The starting design is a 126-residue nanobody that sits against a mostly helical patch of its target, an S-adenosylmethionine tRNA ribosyltransferase from Alphaproteobacteria. All structures and binding outcomes here are computed, not measured.

Target sequence: MSPGRADIRAALLALAARRGPGKTFCPSEVARGLAADWRALMPEIRAEAARLQAEGHLQGFQRGRPVDPATARGPIRLGLPRG

Starting nanobody: QVQLVESGGGLVQPGGSLRLSCAASGFDPDSYPLLNLGWFRQAPGQGLEAVAAIQVLIGRTYYADSVKGRFTISRDNSKNTLYLQMNSLRAEDTAVYYCAANDGFLTSNGEGVDYWGQGTLVTVSS

The two are predicted to dock like this:
């Protein structure tokens, strides 16, 4: 069965919590854990990451700087918000 | 080094139940953020097929259509043991059952799996 939005949200939050403050992960790590055709999930994962960022639960980074996961071009990292 | 050891196989009559266990050793689940655990089986003369799997990070489970409603995959609280509860067993469930662990999604044919157990035989016969 294909993962839904709730599965993606849970996986993002769980991986962020597992990594802990100050550490980041690639969105594709979530995709590879959830589906064989993981690249097809990438747009949904970035969209959910952006929603979680707006809620204050996750933050996108690019080259160590905060970015919006929905609009940033190129590879990003995700993690717990920096204080 | 990672080892997976299955147990609980045996001979059972149709309609019966068995619980398979898979003990993991040398394995730190925290080192595998994408960990998927599962059970596969291979009947005589047949290919390997996925039976059930858990995506550990979120706890999501998957079942082959042929076993839905009859089999349940679970883990213990220590996270070192994977179980397969098999109820309402049928002759076609006869197979060698293998435990599998992979850092990533488990495909239905088991291609690319990182670790396998040795297998445990389940025979369902009158």
């Amino acid at each position: 069965m294909s993962p839904g939005r709730a599965d993606i949200r849970a996986a993002l939050l769980a991986l962020a919590a597992r990594r802990g403050p100050g550490k980041t992960f690639c969105p594709s790590e979530v995709a590879r854990g959830l589906a064989a055709d993981w690249r097809a999930l990438m747009p949904e994962i970035r969209a959910e990451a952006a929603r979680l960022q707006a809620e204050g639960h996750l933050q996108g980074f690019q080259r160590g700087r905060p970015v919006d996961p929905a609009t940033a071009r190129g590879p990003i990292r995700l993690g717990l918000p920096r204080g | 080094q990672v080892q997976l050891v299955e147990s609980g196989g045996g001979l059972v009559q149709p309609g019966g139940s068995l619980r398979l266990s898979c003990a993991a050793s040398g394995f730190d689940p925290d080192s595998y953020p994408l960990l998927n655990l599962g059970w596969f089986r291979q009947a005589p003369g047949q290919g390997l097929e996925a039976v059930a799997a858990i995506q550990v990070l979120i706890g999501r489970t998957y079942y082959a259509d042929s076993v839905k409603g009859r089999f349940t995959i679970s883990r213990d609280n220590s996270k070192n043991t994977l179980y397969l509860q098999m109820n309402s067993l049928r002759a076609e469930d006869t197979a060698v059952y293998y435990c599998a662990a992979n850092d990533g999604f488990l495909t239905s044919n088991g291609e690319g799996v990182d670790y396998w157990g040795q297998g445990t035989l389940v025979t369902v016969s009158s």

Residues are numbered sequentially along each chain, not by an antibody scheme. In the binder's CDR1, P29 makes a backbone hydrogen bond and D30 a salt bridge to target R18. Binder L34 rests on target E29 and G33, and binder N36 hydrogen-bonds to the G33 backbone.

In CDR2, Q55 hydrogen-bonds to the backbone of target G33 and L34. Binder L57 and I58 cover a largely nonpolar surface around target A11, and binder R60 pairs with target D7. From CDR3, F105 lies across target L34, A35 and A36.

## Mutant 1

Will P33->A in CDR1, with D103->R and E111->D in CDR3, make the starting design bind worse?

Result: No, it is predicted to bind far better, and this mutant becomes the running best.

P33 only grazes target L15, R18, R19 and E29, whereas A33 settles against R18. R103 brushes target R32 and G33, where D103 has no lasting contact, and position 111 stays uninvolved. Binder L34 stops packing against target E29, as does binder Q55 against target L34. This mutant alone cannot apportion the credit.

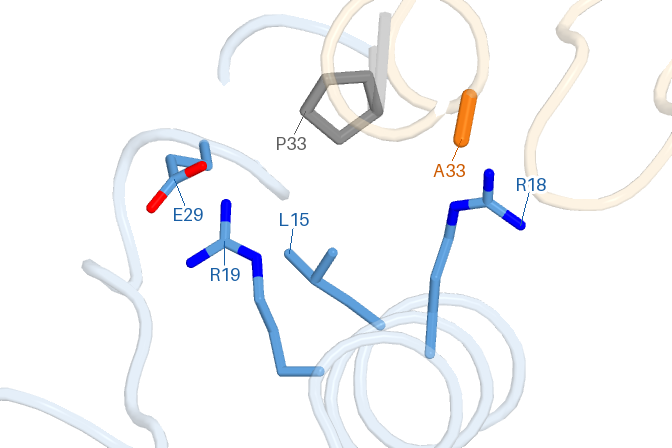
P33->A beside target L15, R18, R19 and E29, with the old side chain gray, the new one orange and target residues blue. These views use one predicted model apiece and draw its polar contacts as dashes; a bond that most other predictions lack is treated as absent in the text.

## Mutant 2

Does S31->E, in CDR1, gain or lose affinity relative to the running best?

Result: It gains predicted affinity and is carried forward.

Neither serine nor glutamate steadily touches the target, so contacts do not explain the gain. The added negative charge might suit a site containing target R18 and R19.

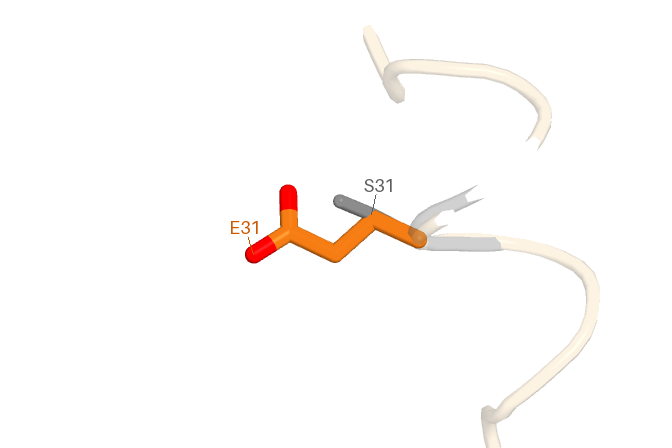
S31->E, with no target residue near enough to draw.

## Mutant 3

How would you rate L106->F, in CDR3, for binding?

Result: Harmful, according to the prediction, so L106 stays.

Neither side chain holds a contact with the target, which leaves the loss unexplained.

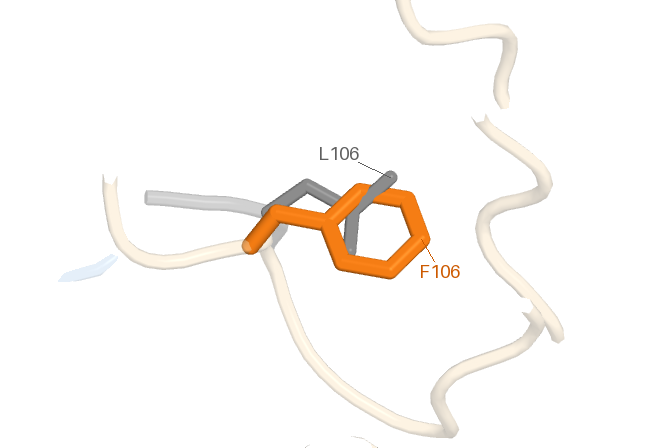
L106->F, with no target residue in drawing range.

## Mutant 4

Do P29->V and A33->M in CDR1, with I58->L in CDR2, give a stronger binder or a weaker one?

Result: A far weaker one is predicted, and it is dropped.

In the running best, P29 and A33 engage target R18, while I58 lies against target D7, A10 and A11. The mutant cannot be reliably placed on the target, so its contacts cannot point to a culprit.

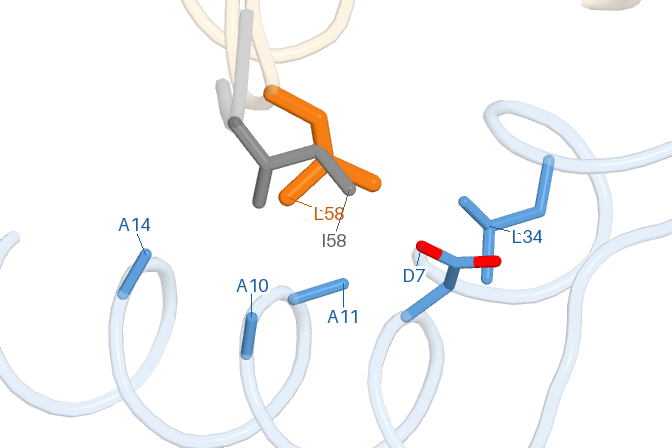
I58->L beside target D7, A10, A11, A14 and L34.

## Mutant 5

Can you tell whether I58->L alone improves affinity?

Result: Predicted affinity drops sharply, so I58 stays.

This mutation suffices to leave the binding position uncertain. Leucine matches isoleucine in size but branches farther from the backbone, suggesting that shape matters against target D7, A10 and A11.

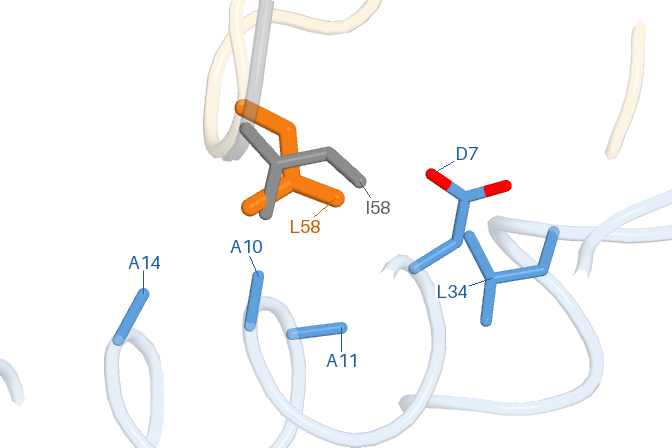
I58->L with target D7, A10, A11, A14 and L34.

## Mutant 6

Does binding rise after A33->P restores the original CDR1 residue?

Result: No, modelled binding falls steeply, and A33 is kept.

Alanine rests on target R18, whereas the proline mutant has no dependable placement. Proline's rigid ring may restrict the loop. This supports a role for A33 in mutant 1's gain, without settling what the other mutations add.

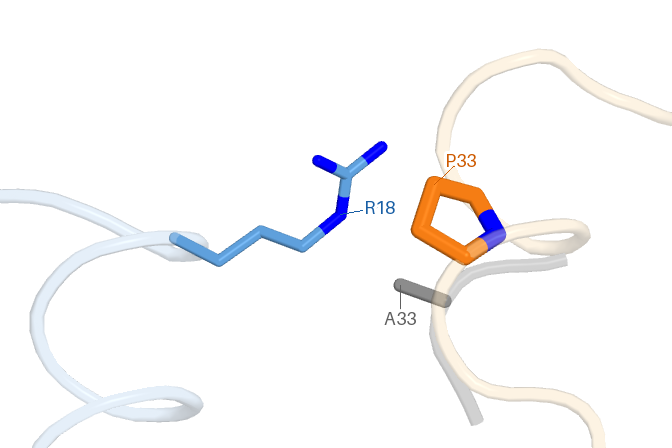
A33->P near target R18, with the mutant laid onto the earlier design's pose.

## Mutant 7

Will L57->V, I58->N and R60->L, all in CDR2, worsen binding?

Result: Yes, predicted binding is far worse, and none is kept.

In the running best, L57 covers target A11, A14 and L15, I58 packs alongside, and R60 forms a salt bridge with target D7. The mutant finds no convincing fit. Shorter reach, added polarity and lost charge could each contribute.

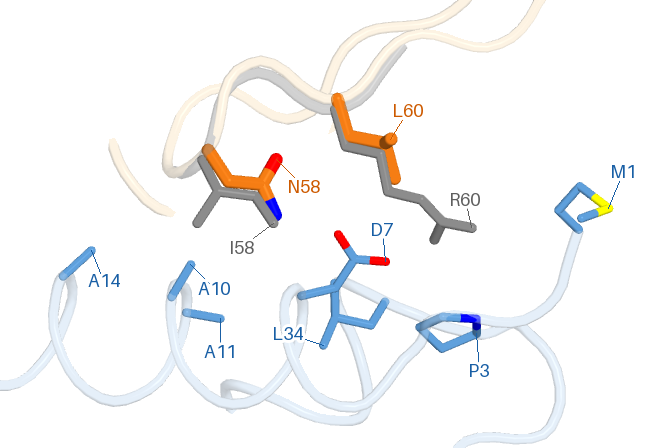
R60->L and I58->N overlaid on the earlier pose, with target M1, P3, D7, A10, A11, A14 and L34.

## Mutant 8

Does F105->I, in CDR3, gain or lose affinity?

Result: It loses predicted affinity, so F105 stays.

Isoleucine preserves the backbone-to-backbone hydrogen bond with target R32 and the packing against A35 and A36, but loses target L34. The broader aromatic ring probably spans this patch better.

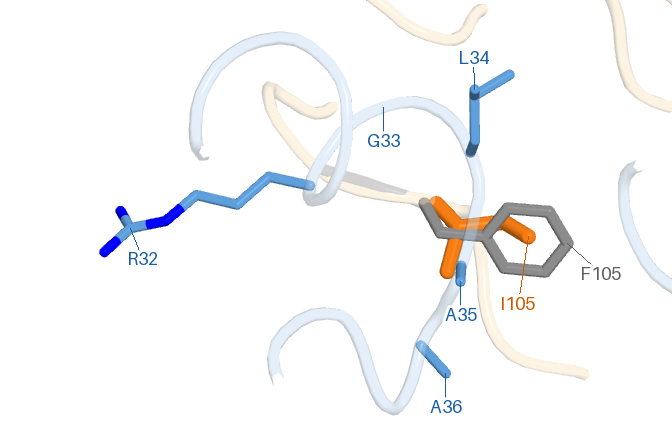
F105->I against target R32, G33, L34, A35 and A36.

## Mutant 9

How would you rate the binder mutations L34->R, L57->E and F105->P, one in each CDR?

Result: Very harmful to predicted binding, so all are discarded.

No trustworthy pose emerges. Charges replace leucines that rest on target L15, and proline lacks both F105's aromatic ring and a backbone NH, which could disturb the bond with target R32. Their separate costs are unknown.

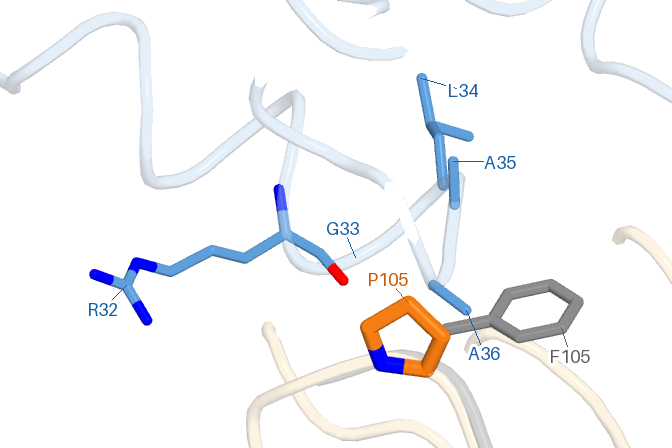
F105->P overlaid on the earlier pose, with target R32 through A36.

## Mutant 10

Does N36->Y, in CDR1, make a stronger binder or a weaker one?

Result: A much weaker one, as computed, so N36 remains.

Asparagine hydrogen-bonds to the backbone of target G33. With tyrosine the placement becomes uncertain, plausibly because a bulky ring cannot fit where a small amide does.

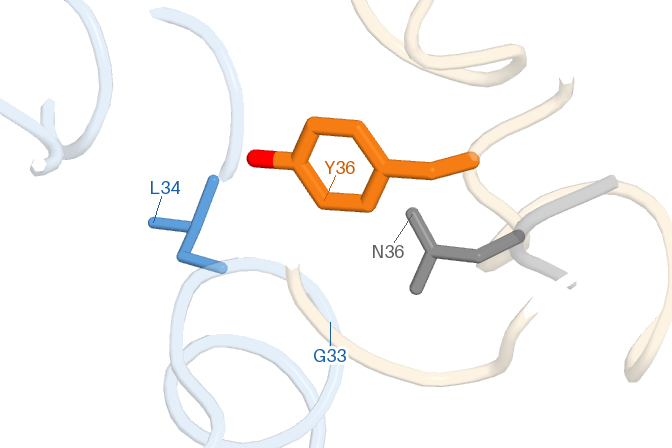
N36->Y beside target G33 and L34.

## Mutant 11

Would you say that R60->I, in CDR2, improves affinity?

Result: No, expected affinity drops greatly, and R60 is retained.

Arginine forms a salt bridge with target D7, touches P3 and hydrogen-bonds to the M1 backbone. Isoleucine keeps only packing against D7, and binder Q55 also loses its bond to target G33. Arginine's charge and reach probably both help.

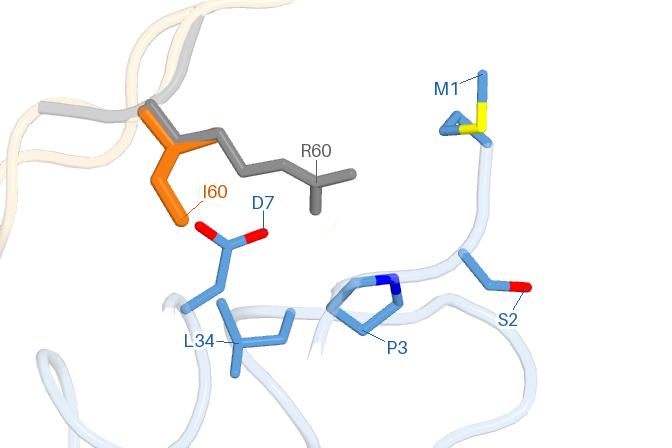
R60->I with target M1, S2, P3, D7 and L34.

## Mutant 12

Does binding rise after Q55->N in CDR2?

Result: Yes, predicted binding rises, making this the running best.

Both amides hydrogen-bond to the backbone of target G33, and binder R60 stops packing against target P3, so contacts do not account for the gain. The shorter side chain may give up less freedom to make the same bond.

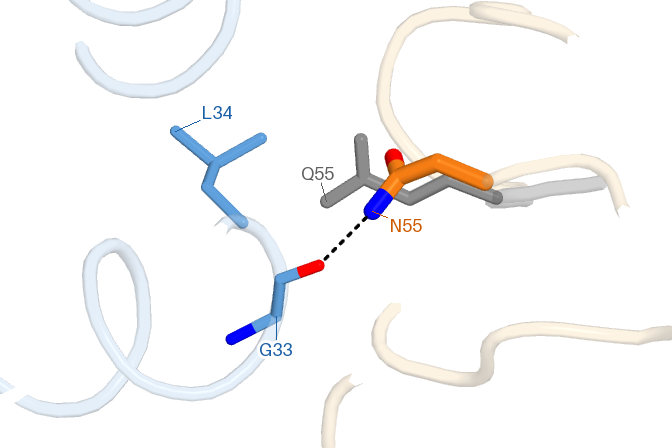
Q55->N beside target G33 and L34.

## Mutant 13

Will I58->L and R60->K in CDR2, with G104->Q in CDR3, make binding worse?

Result: Yes, far worse in the prediction, and the running best stands.

L58 keeps isoleucine's packing partners, K60 keeps the salt bridge to target D7, and Q104 leans on target R32, which glycine only skims. However, binder P29 loses its bond to target R18. Mutant 5 makes I58->L a suspect, though the others may contribute. Similar contacts need not mean similar binding.

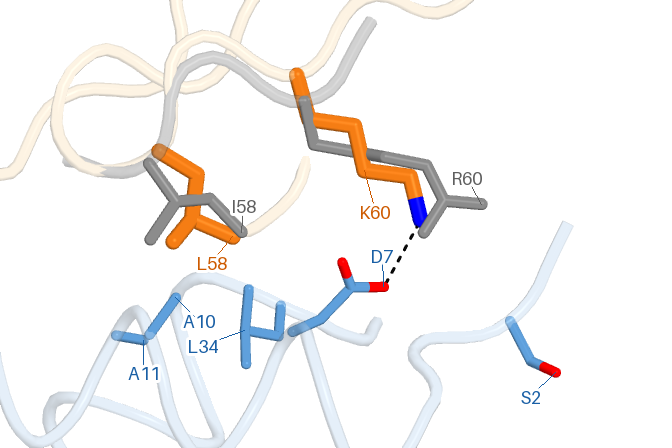
I58->L and R60->K with target S2, D7, A10, A11 and L34.

## Mutant 14

Does Y62->I, in CDR2, gain or lose affinity?

Result: Neither; predicted affinity is about the same, and Y62 stays.

Tyrosine's glancing contact with target L34 disappears, while binder R60 picks up contacts with target M1, S2 and P3. Position 62 appears peripheral.

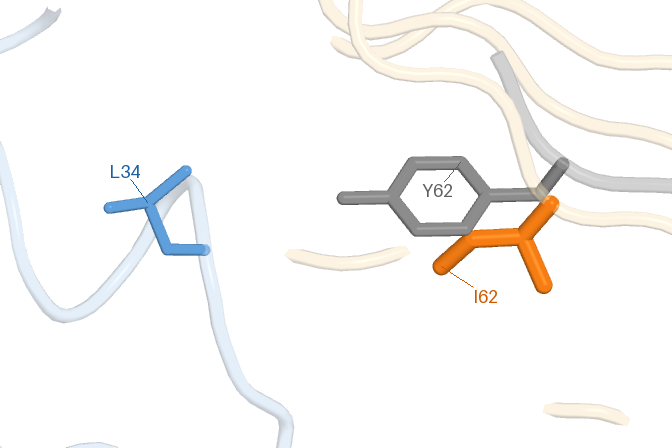
Y62->I near target L34.

## Mutant 15

How would you rate L34->W and N36->L in CDR1, together with I58->K in CDR2?

Result: Strongly harmful, as modelled, so none carries forward.

The mutant has no reliable bound position. Tryptophan might crowd target L15, leucine's side chain cannot hydrogen-bond to target G33, and lysine brings charge to target A10 and A11. Any of these could be responsible.

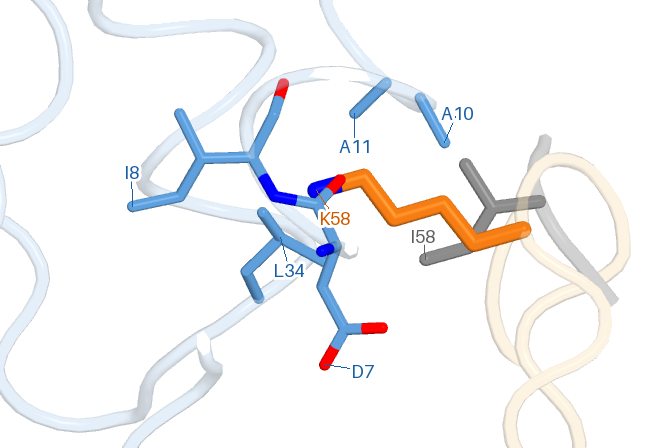
I58->K overlaid on the earlier pose, with target D7, I8, A10, A11 and L34.

## Mutant 16

Is the binder stronger or weaker with L35->A in CDR1?

Result: It is predicted to be far weaker, so L35 stays.

Neither residue steadily touches the target, yet nearby contacts shift. Binder D30 trades its salt bridge with target R18 for a backbone hydrogen bond to R19, and binder L34 moves from target L15 to E29 and V30. L35 probably supports the loop's shape.

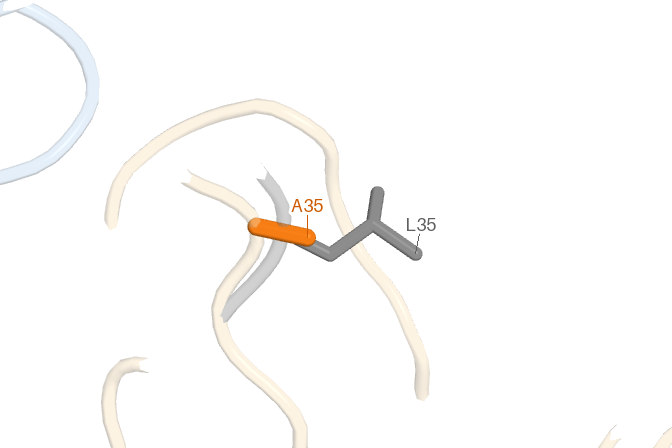
L35->A, with no target residue close enough to show.

## Mutant 17

Can you tell whether D30->E, in CDR1, improves affinity?

Result: Predicted affinity holds roughly steady, and D30 is kept.

Both acids form the salt bridge with target R18, whose flexible side chain may accommodate the extra length.

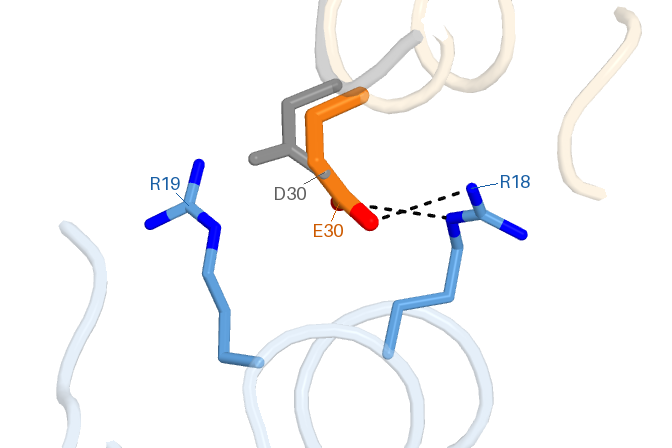
D30->E beside target R18 and R19.

## What this target wants

The overall best is mutant 12, carrying S31->E, P33->A, Q55->N, D103->R and E111->D. It is predicted to bind far better than the start, with a confidently modelled interface.

Final nanobody: QVQLVESGGGLVQPGGSLRLSCAASGFDPDEYALLNLGWFRQAPGQGLEAVAAINVLIGRTYYADSVKGRFTISRDNSKNTLYLQMNSLRAEDTAVYYCAANRGFLTSNGDGVDYWGQGTLVTVSS

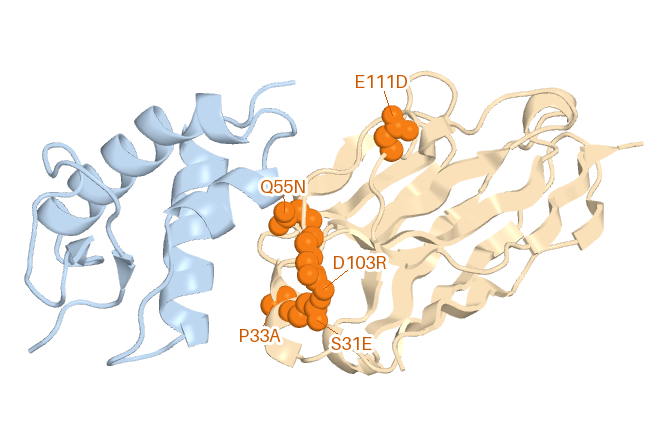
The final complex, with the target pale blue, the binder pale orange and side chains that differ from the start as orange spheres.

The predictions favor closely fitted nonpolar side chains on the binder: I58 on target D7, A10 and A11, L57 and L34 around target L15, and aromatic F105 across target L34 to A36. Complementary charges flank them, with binder R60 meeting target D7, and either acid at binder position 30 meeting target R18, which P29 and a small A33 also engage. Short amides at binder positions 36 and 55 suit the target's G33 backbone.

Away from direct contact, the predictions favor E31, L35 and L106 in the binder. They argue against proline at 33, alanine at 35, tyrosine at 36, isoleucine at 60 or 105, phenylalanine at 106, and even the seemingly mild leucine at 58.